The surface our antibody covers is a stretch of beta strands and neighbouring loops on vitellogenin-1, a yolk protein of Caenorhabditis elegans. All the structures and outcomes we discuss are predictions, with no experimental measurement behind them.

Here is the target: SVCKVQKNQIRTFDDVLYNTPLTTCYSLIAKDCSEEPTFAVLSKKTEKNSEEMIIKVIRGEQEIVAQLQNEEIRVKVDGKKILSEDYSAHQIERLGESDIVIELPEGEVRFDGYTIKTQLPSYSRKNQLCGLCGNNDDESTNEFYTSDNTETKDIEEFHRSYLLKNEECE

And here is the starting antibody, a pair of heavy and light variable domains: VH: EVQLVQSGAEVKKPGSSVKVSCKASGGTFSNYAISWVRQAPGQGLEWMGVIIPIFGTANYAQKFQGRVTITADESTSTAYMELSSLRSEDTAVYYCARGKFRGSYFDYWGQGTLVTVSS VL: NFMLTQPHSVSESPGKTVTISCTRSSGSIASYYVQWYQQRPGSAPTTVIYEDNQRPSGVPDRFSGSIDSSSNSASLTISGLKTEDEADYYCQSYDSSTHWVVFGGGTKLTVL

In silico complex, binder last:
């Protein structure tokens, strides 16, 4: 299953499409919400009215941040800039001028500055995933669970529950 | 194969209300978005609102807020659009349209229902 | 509220190529998907392009869609024009704030 974030819209793992204008605050896109989390994918816009995003991937104890700058993907691992020849040492692959793949324990994230594609096996982590991409349970009827695992029919409440708001973003 | 069949043409007086039905067949109803779109004679398409039956919520274009009510009956696979306080400019063909996903695109359209508002 | 502006009409001869533009007045055309619908006289619309450049099953590959961020517009291109392509064409996208769906004003295509 694939979750796609692009054009201020999200297509969830369960193939539900909805509008979710991201902000300059990080939002939780997808996370292993099991007892022993293995990954999280977060994103924010570079600017309020931009379609361009910054992605943050937490993988074990490692933090990977990527964004498009001057038509080239720039990657930092734990705050340190990584050159493209070093990507493979960090389980990152460059697919084109501005397109990368970041490996996850049981999947991958593809990013080009404007589109985030998170791909996970459909049979793994059912009902243990959380975030704006839903829970990957093969049911479109149960996609809107807030961060405290409460079902809602309110898309705005759903979106807000995964927003990491602070004083430096809006 | 999915088909959307709408209720028949109506003639109404200003100030009254009209309720148009849209019955879906040949597929599941509750997991889809049902939009209503109208077209005045010689004019373009105008989106009025949408319902997603599984969530039980409807959203309306700002222009129609307060005058339109969109509902669904899952047991009969039928969506309804009711427009109140009718005016002559509400004369139009009213279409229902189904999208596989919220806000994606419309894969099936009903045949249209002509509503004529005349004094 | 933003608008999607299309030319009122376009015409071209059979076998030729026509391009119908759809310009977004505020916000970026690239921020949301664009769909294109065909409507023949007396009939309901049908989809010819969805999600910028995808064709539904049964739509000929001579229909194509594209996005041009520099002009803030979407385009529908019909190559190998046939007389049955004579119809009204509408682009459609989404409002960034509270609107779900916005249609363009429509373009009447005449095949001479």

Numbering runs sequentially along each chain. Antibody residues are marked heavy or light, and all others are the target's. Each step mutates the parent, the best design so far.

Once heavy Phe101 to Tyr and light Trp100 to Tyr are made, the predicted interaction stays as poor as the parent's. Both mutations exchange aromatic rings, in CDR-H3 and CDR-L3 respectively. Neither design can be placed reliably on the target, so we have no contacts to compare, and we keep the original.

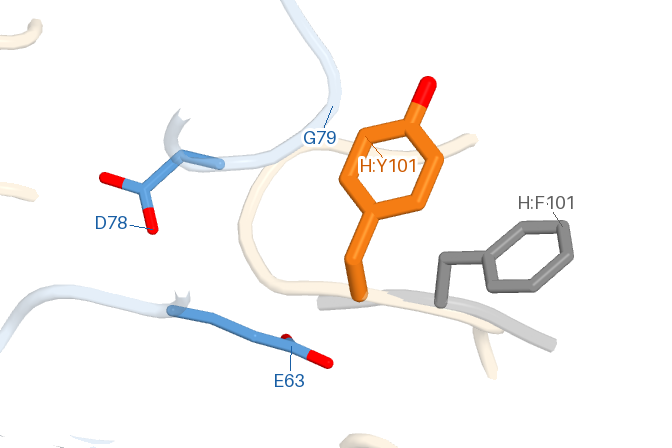
Heavy Phe101 to Tyr, with the parent overlaid on the new pose, the old side chain gray, the new one orange, and target Glu63, Asp78 and Gly79 blue. These views use one predicted model apiece and draw its polar contacts as dashes; the text goes by what most predictions agree on, which may be fewer bonds.

With light Tyr32 to Asn, predicted binding improves greatly. The antibody now settles into a definite position, although this CDR-L1 asparagine only grazes Lys80. So faint a contact hardly explains the gain; perhaps the larger tyrosine gets in the way. This becomes the parent.

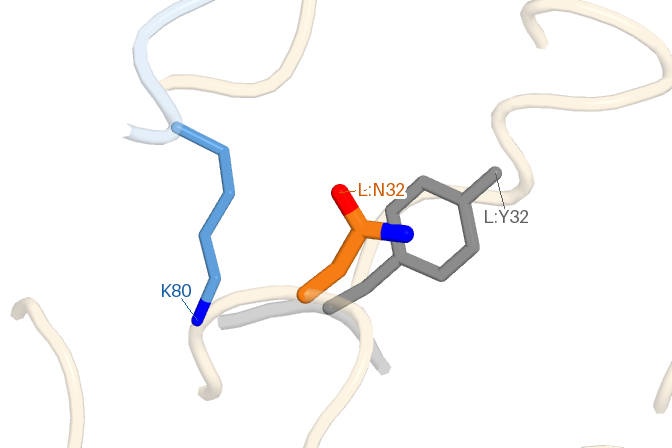
Light Tyr32 to Asn beside target Lys80, with the parent overlaid on the new pose.

Here we examine heavy Phe101 to Tyr, light Ser31 to Asp and light Asn32 to Tyr. Modelled binding is sharply diminished. In the parent, heavy Phe101 rests on Asp78 and Gly79, and both light residues brush Lys80. The variant has no dependable placement, and the returning light Tyr32 is our natural suspect. The parent stays.

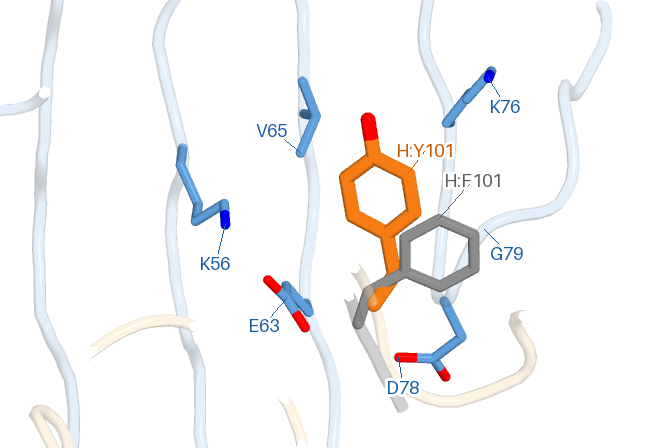
Heavy Phe101 to Tyr, with target Glu63, Asp78 and Gly79.

The variant with heavy Phe101 to Tyr, light Asn32 to Tyr and light His99 to Arg falls far below the parent in predicted binding. Light His99, in CDR-L3, lies against Glu61 and hydrogen-bonds to its backbone, a fit that a longer arginine might spoil. But light Tyr32 could alone account for the loss of a clear pose. We discard all three.

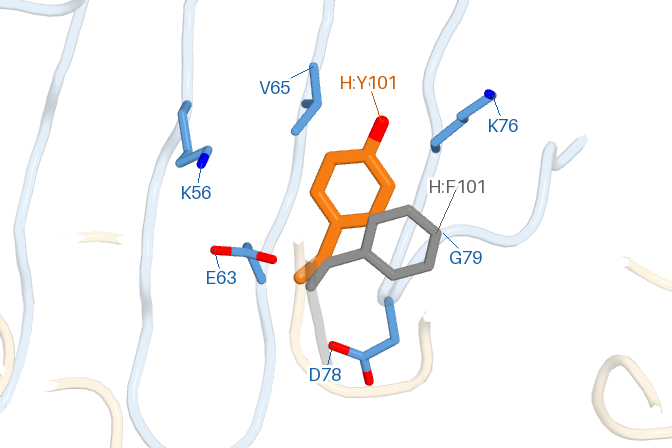
Heavy Phe101 to Tyr, with target Val65, Lys76, Asp78 and Gly79.

Once we change heavy Val50 to Gly, heavy Phe101 to Trp, heavy Tyr105 to Ala and heavy Tyr108 to Ile, the computed interaction is strengthened. Where phenylalanine covers Asp78 and Gly79, tryptophan spreads across Ile58, Gln62, Glu63 and Asp78, and hydrogen-bonds to that aspartate. Heavy Phe55 also reaches Ala40, while heavy Arg102 gives up contacts with Gly60, Glu61 and Glu63. The broader ring, with its NH donor, plausibly helps, but the other mutations, which make no lasting target contact, may reshape the loops. All four go forward.

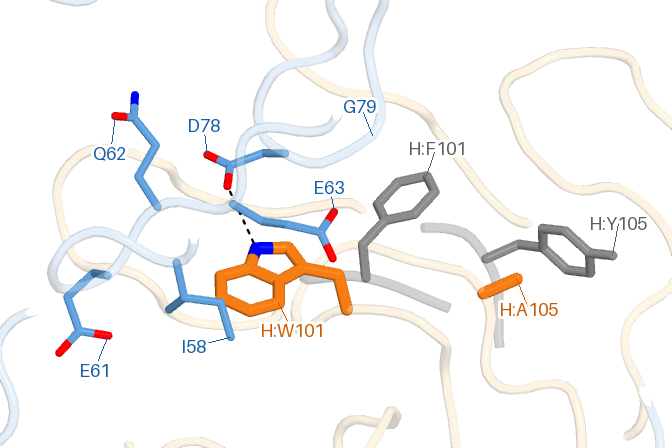
Heavy Phe101 to Trp and heavy Tyr105 to Ala, with target Ile58, Gln62, Glu63 and Asp78.

With heavy Arg102 to His and light Ser96 to Asn, predicted binding weakens severely. The parent's CDR-H3 arginine forms a salt bridge with Glu61, while the CDR-L3 serine just skims Asp78. Histidine is shorter and mostly neutral, which could explain why the pose becomes uncertain, though this step cannot separate the mutations. We keep neither.

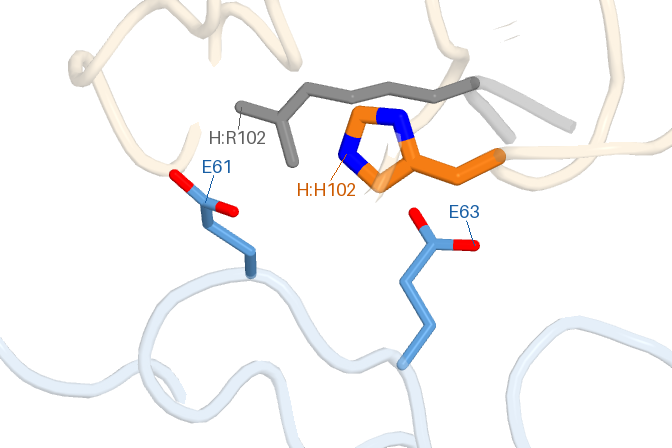
Heavy Arg102 to His, with target Glu61 and Glu63.

Here we try heavy Lys100 to Tyr and heavy Trp101 to Tyr. Expected binding is greatly diminished. These mutations remove both the lysine that pairs with Glu168 and the tryptophan that bonds to Asp78, and the adjacent tyrosines find no convincing arrangement in their place. The parent stands.

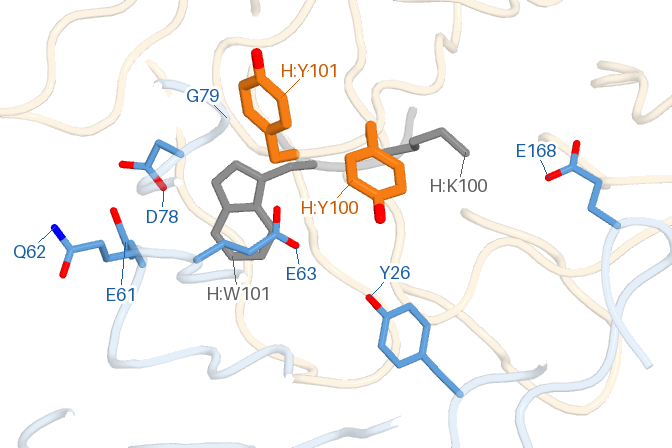
Heavy Trp101 to Tyr and heavy Lys100 to Tyr, with target Glu63, Asp78 and Glu168.

The variant with heavy Asn31 to Trp and heavy Arg98 to Asn is predicted to underperform the parent by a wide margin. Heavy Asn31, in CDR-H1, nestles against Tyr26 and Leu164 and hydrogen-bonds to Lys56, while heavy Arg98, in CDR-H3, forms a salt bridge with Glu167. Crowding the first site or neutralizing the second could each leave the antibody without a settled position. We drop both.

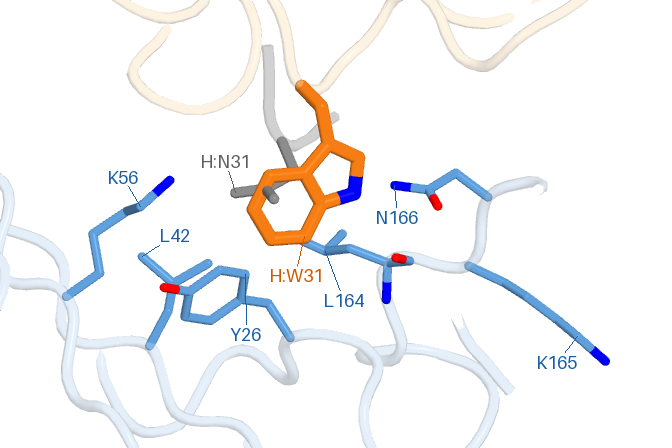
Heavy Asn31 to Trp, with target Tyr26, Lys56 and Leu164.

Once heavy Lys100 to Leu and heavy Trp101 to Tyr are made, the modelled interaction is strengthened. Leucine forfeits the Glu168 salt bridge and only brushes Lys56 and Glu63. Tyrosine loses the bond to Asp78 and lies on Glu63, Val65 and Gly79. Contacts shift elsewhere too, with new hydrogen bonds from the heavy backbone to Lys56 and Glu167.

Now compare the double tyrosine we saw earlier. It differs only at heavy position 100, so tyrosine there is the liability, perhaps because its rigid ring fits badly. The leucine variant is our new parent.

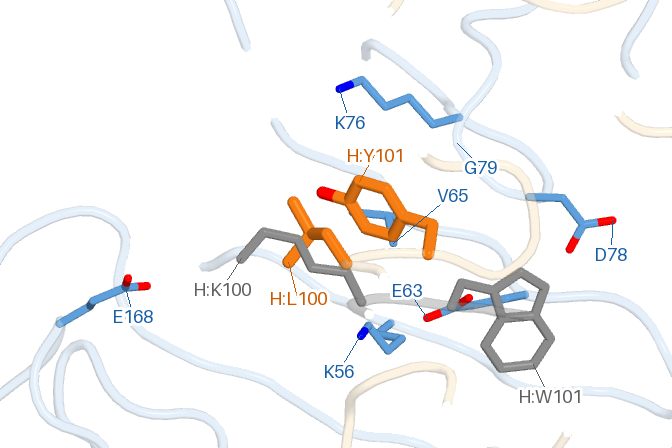
Heavy Trp101 to Tyr and heavy Lys100 to Leu, with target Lys56, Glu63, Val65, Gly79 and Glu168.

With heavy Asn31 to Asp, heavy Gly99 to Ser, heavy Leu100 to Lys and light Asn32 to His, predicted binding improves. The aspartate keeps the backbone bond to Lys56 and the contact with Leu164, and its negative charge should suit that lysine. The histidine goes beyond asparagine's light touch, leaning on Lys80 and bonding to the Asp78 backbone. Heavy position 99 still makes no regular contact, and heavy Lys100, like leucine, merely grazes Lys56 and Glu63. We carry all four forward without crediting any one.

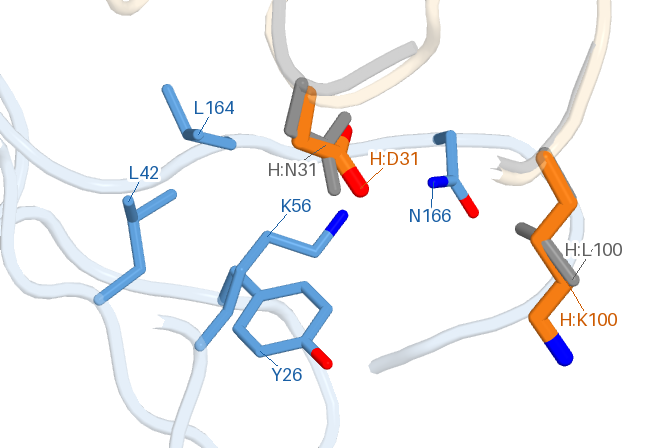
Heavy Asn31 to Asp and heavy Leu100 to Lys, with target Tyr26, Lys56 and Leu164.

Here we examine heavy Thr28 to Pro and light His32 to Asn. Computed binding is enhanced. In CDR-H1, threonine's hydrogen bond to the Lys165 backbone gives way to a proline ring resting on Asn166 and Glu168, and the backbone of heavy Gly27 now bonds to Glu167. Proline may stiffen the loop in a useful shape. The light asparagine surrenders histidine's contacts and again only skims Lys80. Both mutations are kept.

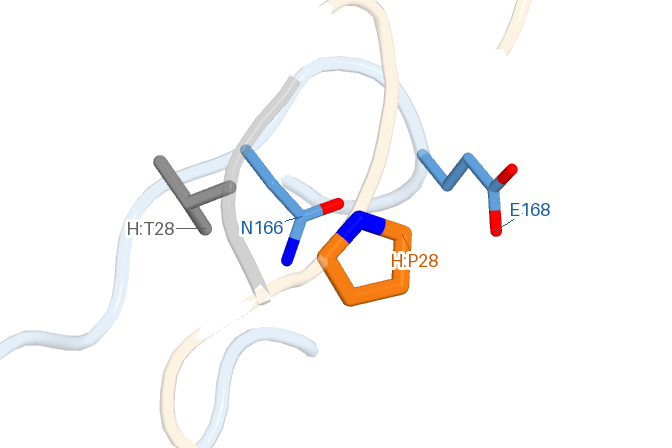
Heavy Thr28 to Pro beside target Asn166 and Glu168, with the parent overlaid on the new pose.

The variant with heavy Pro28 to Thr, heavy Gly50 to Ala and light Asn32 to His slightly underperforms the parent in predicted binding. Threonine holds Asn166 but lets go of Glu168, and heavy Gly27 and light His99 lose their hydrogen bonds. The new histidine regains its hold on Asp78 and Lys80, apparently without compensating. Heavy position 50, in CDR-H2, has no persistent contact either way. The parent remains.

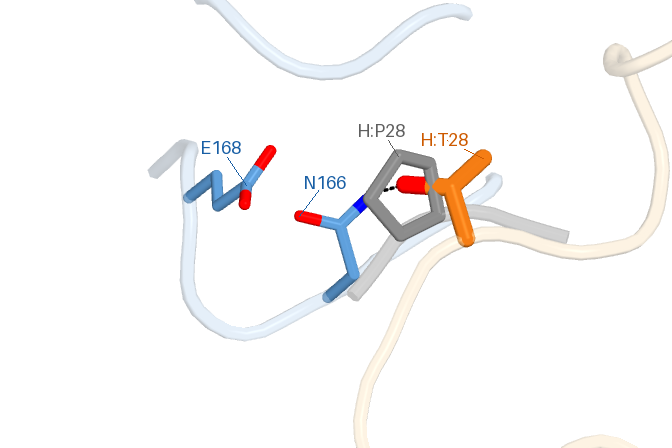
Heavy Pro28 to Thr, with target Asn166 and Glu168.

Once heavy Ser30 to Arg, heavy Tyr101 to Asn and light Tyr33 to Asp are made, the predicted interaction is roughly preserved. Arginine stays on Leu164 and adds a bond to the Leu163 backbone. Asparagine keeps Glu63 and Gly79 but no longer reaches Val65 or Lys76. Aspartate replaces ring packing against Lys80 with a salt bridge. Polar gains may offset lost packing, and we stay with the parent.

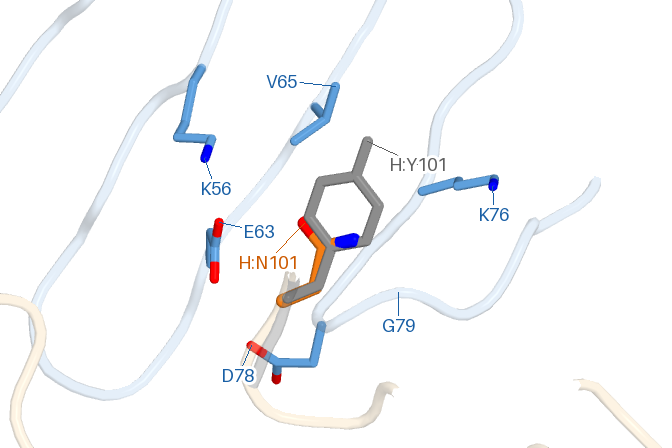
Heavy Tyr101 to Asn, with target Glu63, Val65, Lys76 and Gly79.

With heavy Pro28 to Thr and heavy Gly50 to Ala, modelled binding weakens slightly. Threonine shifts toward Leu164 and Lys165, its backbone bonding to Lys165 and Asn166, but the Glu168 contact and the heavy Gly27 bond disappear again. Alanine adds no stable contact. The same pair with light His32 fares similarly, suggesting that histidine versus asparagine matters little there. We keep the parent.

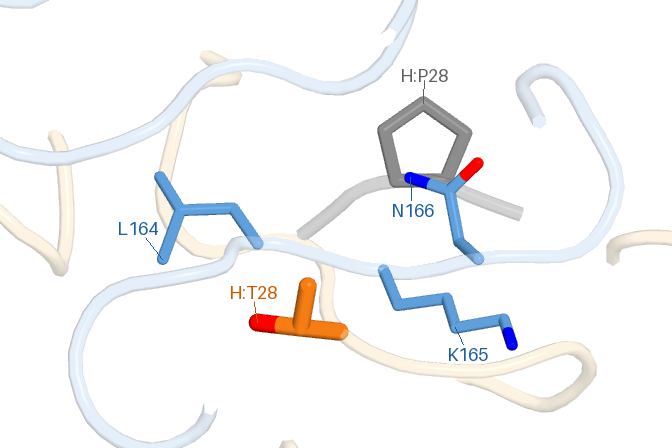
Heavy Pro28 to Thr beside target Leu164, Lys165 and Asn166, with the parent overlaid on the new pose.

Here we take heavy Asp31 to Asn with heavy Gly50 to Ala. Predicted binding is essentially unaffected. In this parent, the aspartate touches Tyr26 and forms a salt bridge with Lys56. Asparagine loses both, but retains the backbone bond to Lys56 and the Leu164 contact, so the charge seems dispensable. Alanine, still without a lasting contact, looks harmless, which points to losing proline as the cause of the earlier small setbacks. The parent is unchanged.

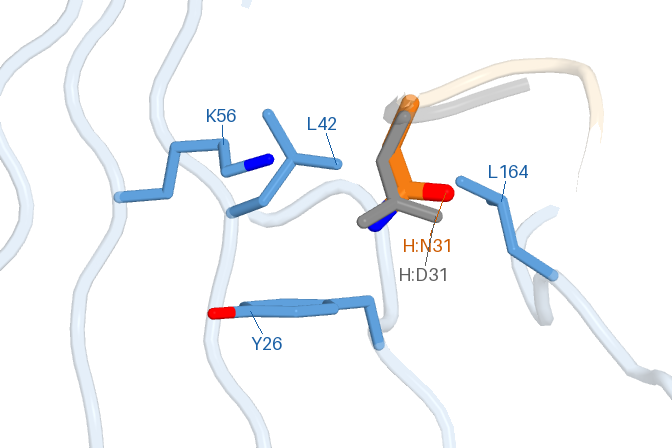
Heavy Asp31 to Asn, with target Tyr26, Lys56 and Leu164.

The heavy Ile54 to Gln variant falls far short of the parent in computed binding. This CDR-H2 isoleucine sits against Leu28 and Leu42 while its backbone bonds to Lys31. With glutamine, no reliable pose remains, most likely because a polar amide is costly to bury against leucines. We keep isoleucine.

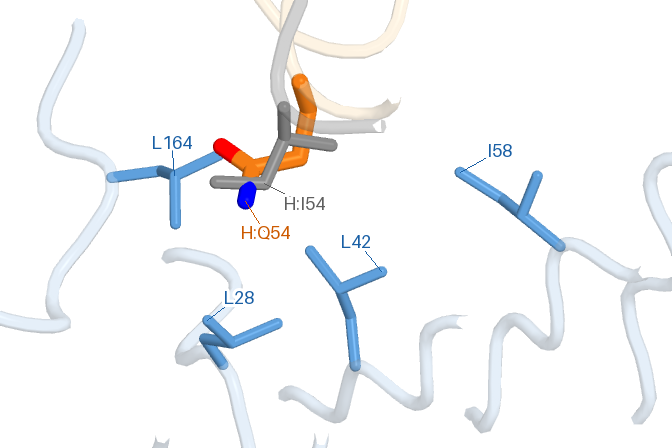
Heavy Ile54 to Gln, with target Leu28, Leu42, Ile58 and Leu164.

That leaves the parent as our best design, predicted to bind far better than the start. Its heavy chain carries Thr28 to Pro, Asn31 to Asp, Val50 to Gly, Gly99 to Ser, Phe101 to Tyr, Tyr105 to Ala and Tyr108 to Ile, and its light chain carries Tyr32 to Asn.

Here is its sequence: VH: EVQLVQSGAEVKKPGSSVKVSCKASGGPFSDYAISWVRQAPGQGLEWMGGIIPIFGTANYAQKFQGRVTITADESTSTAYMELSSLRSEDTAVYYCARSKYRGSAFDIWGQGTLVTVSS VL: NFMLTQPHSVSESPGKTVTISCTRSSGSIASNYVQWYQQRPGSAPTTVIYEDNQRPSGVPDRFSGSIDSSSNSASLTISGLKTEDEADYYCQSYDSSTHWVVFGGGTKLTVL

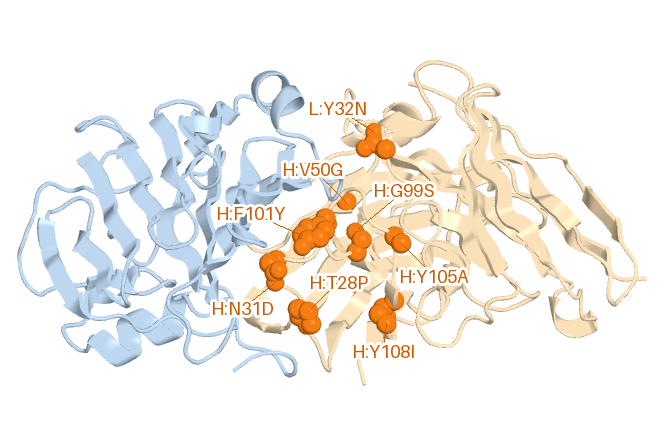
The whole final complex, with the target pale blue, the antibody pale orange, and side chains that differ from the start as orange spheres.

So what does this target want? The predictions favor a hydrophobic CDR-H2, with heavy Ile54 on Leu28 and Leu42, and heavy Ile52 and heavy Phe55, neither of them varied, against Ile58. In CDR-H1, they modestly prefer proline at heavy 28 and accept aspartate or asparagine at heavy 31, by Lys56. In CDR-H3, they favor heavy Arg102 at Glu61 and lysine or leucine at heavy 100. Tyrosine at heavy 101 covers Glu63 and Val65, though tryptophan and asparagine also serve in other combinations. Near Lys80, light 32 takes asparagine or histidine.

The predictions argue most clearly against tyrosine at light 32 or heavy 100, and against polar glutamine at heavy 54. More tentatively, since those mutations have company, they discourage a bulky ring at heavy 31 and giving up the arginines at heavy 98 and 102.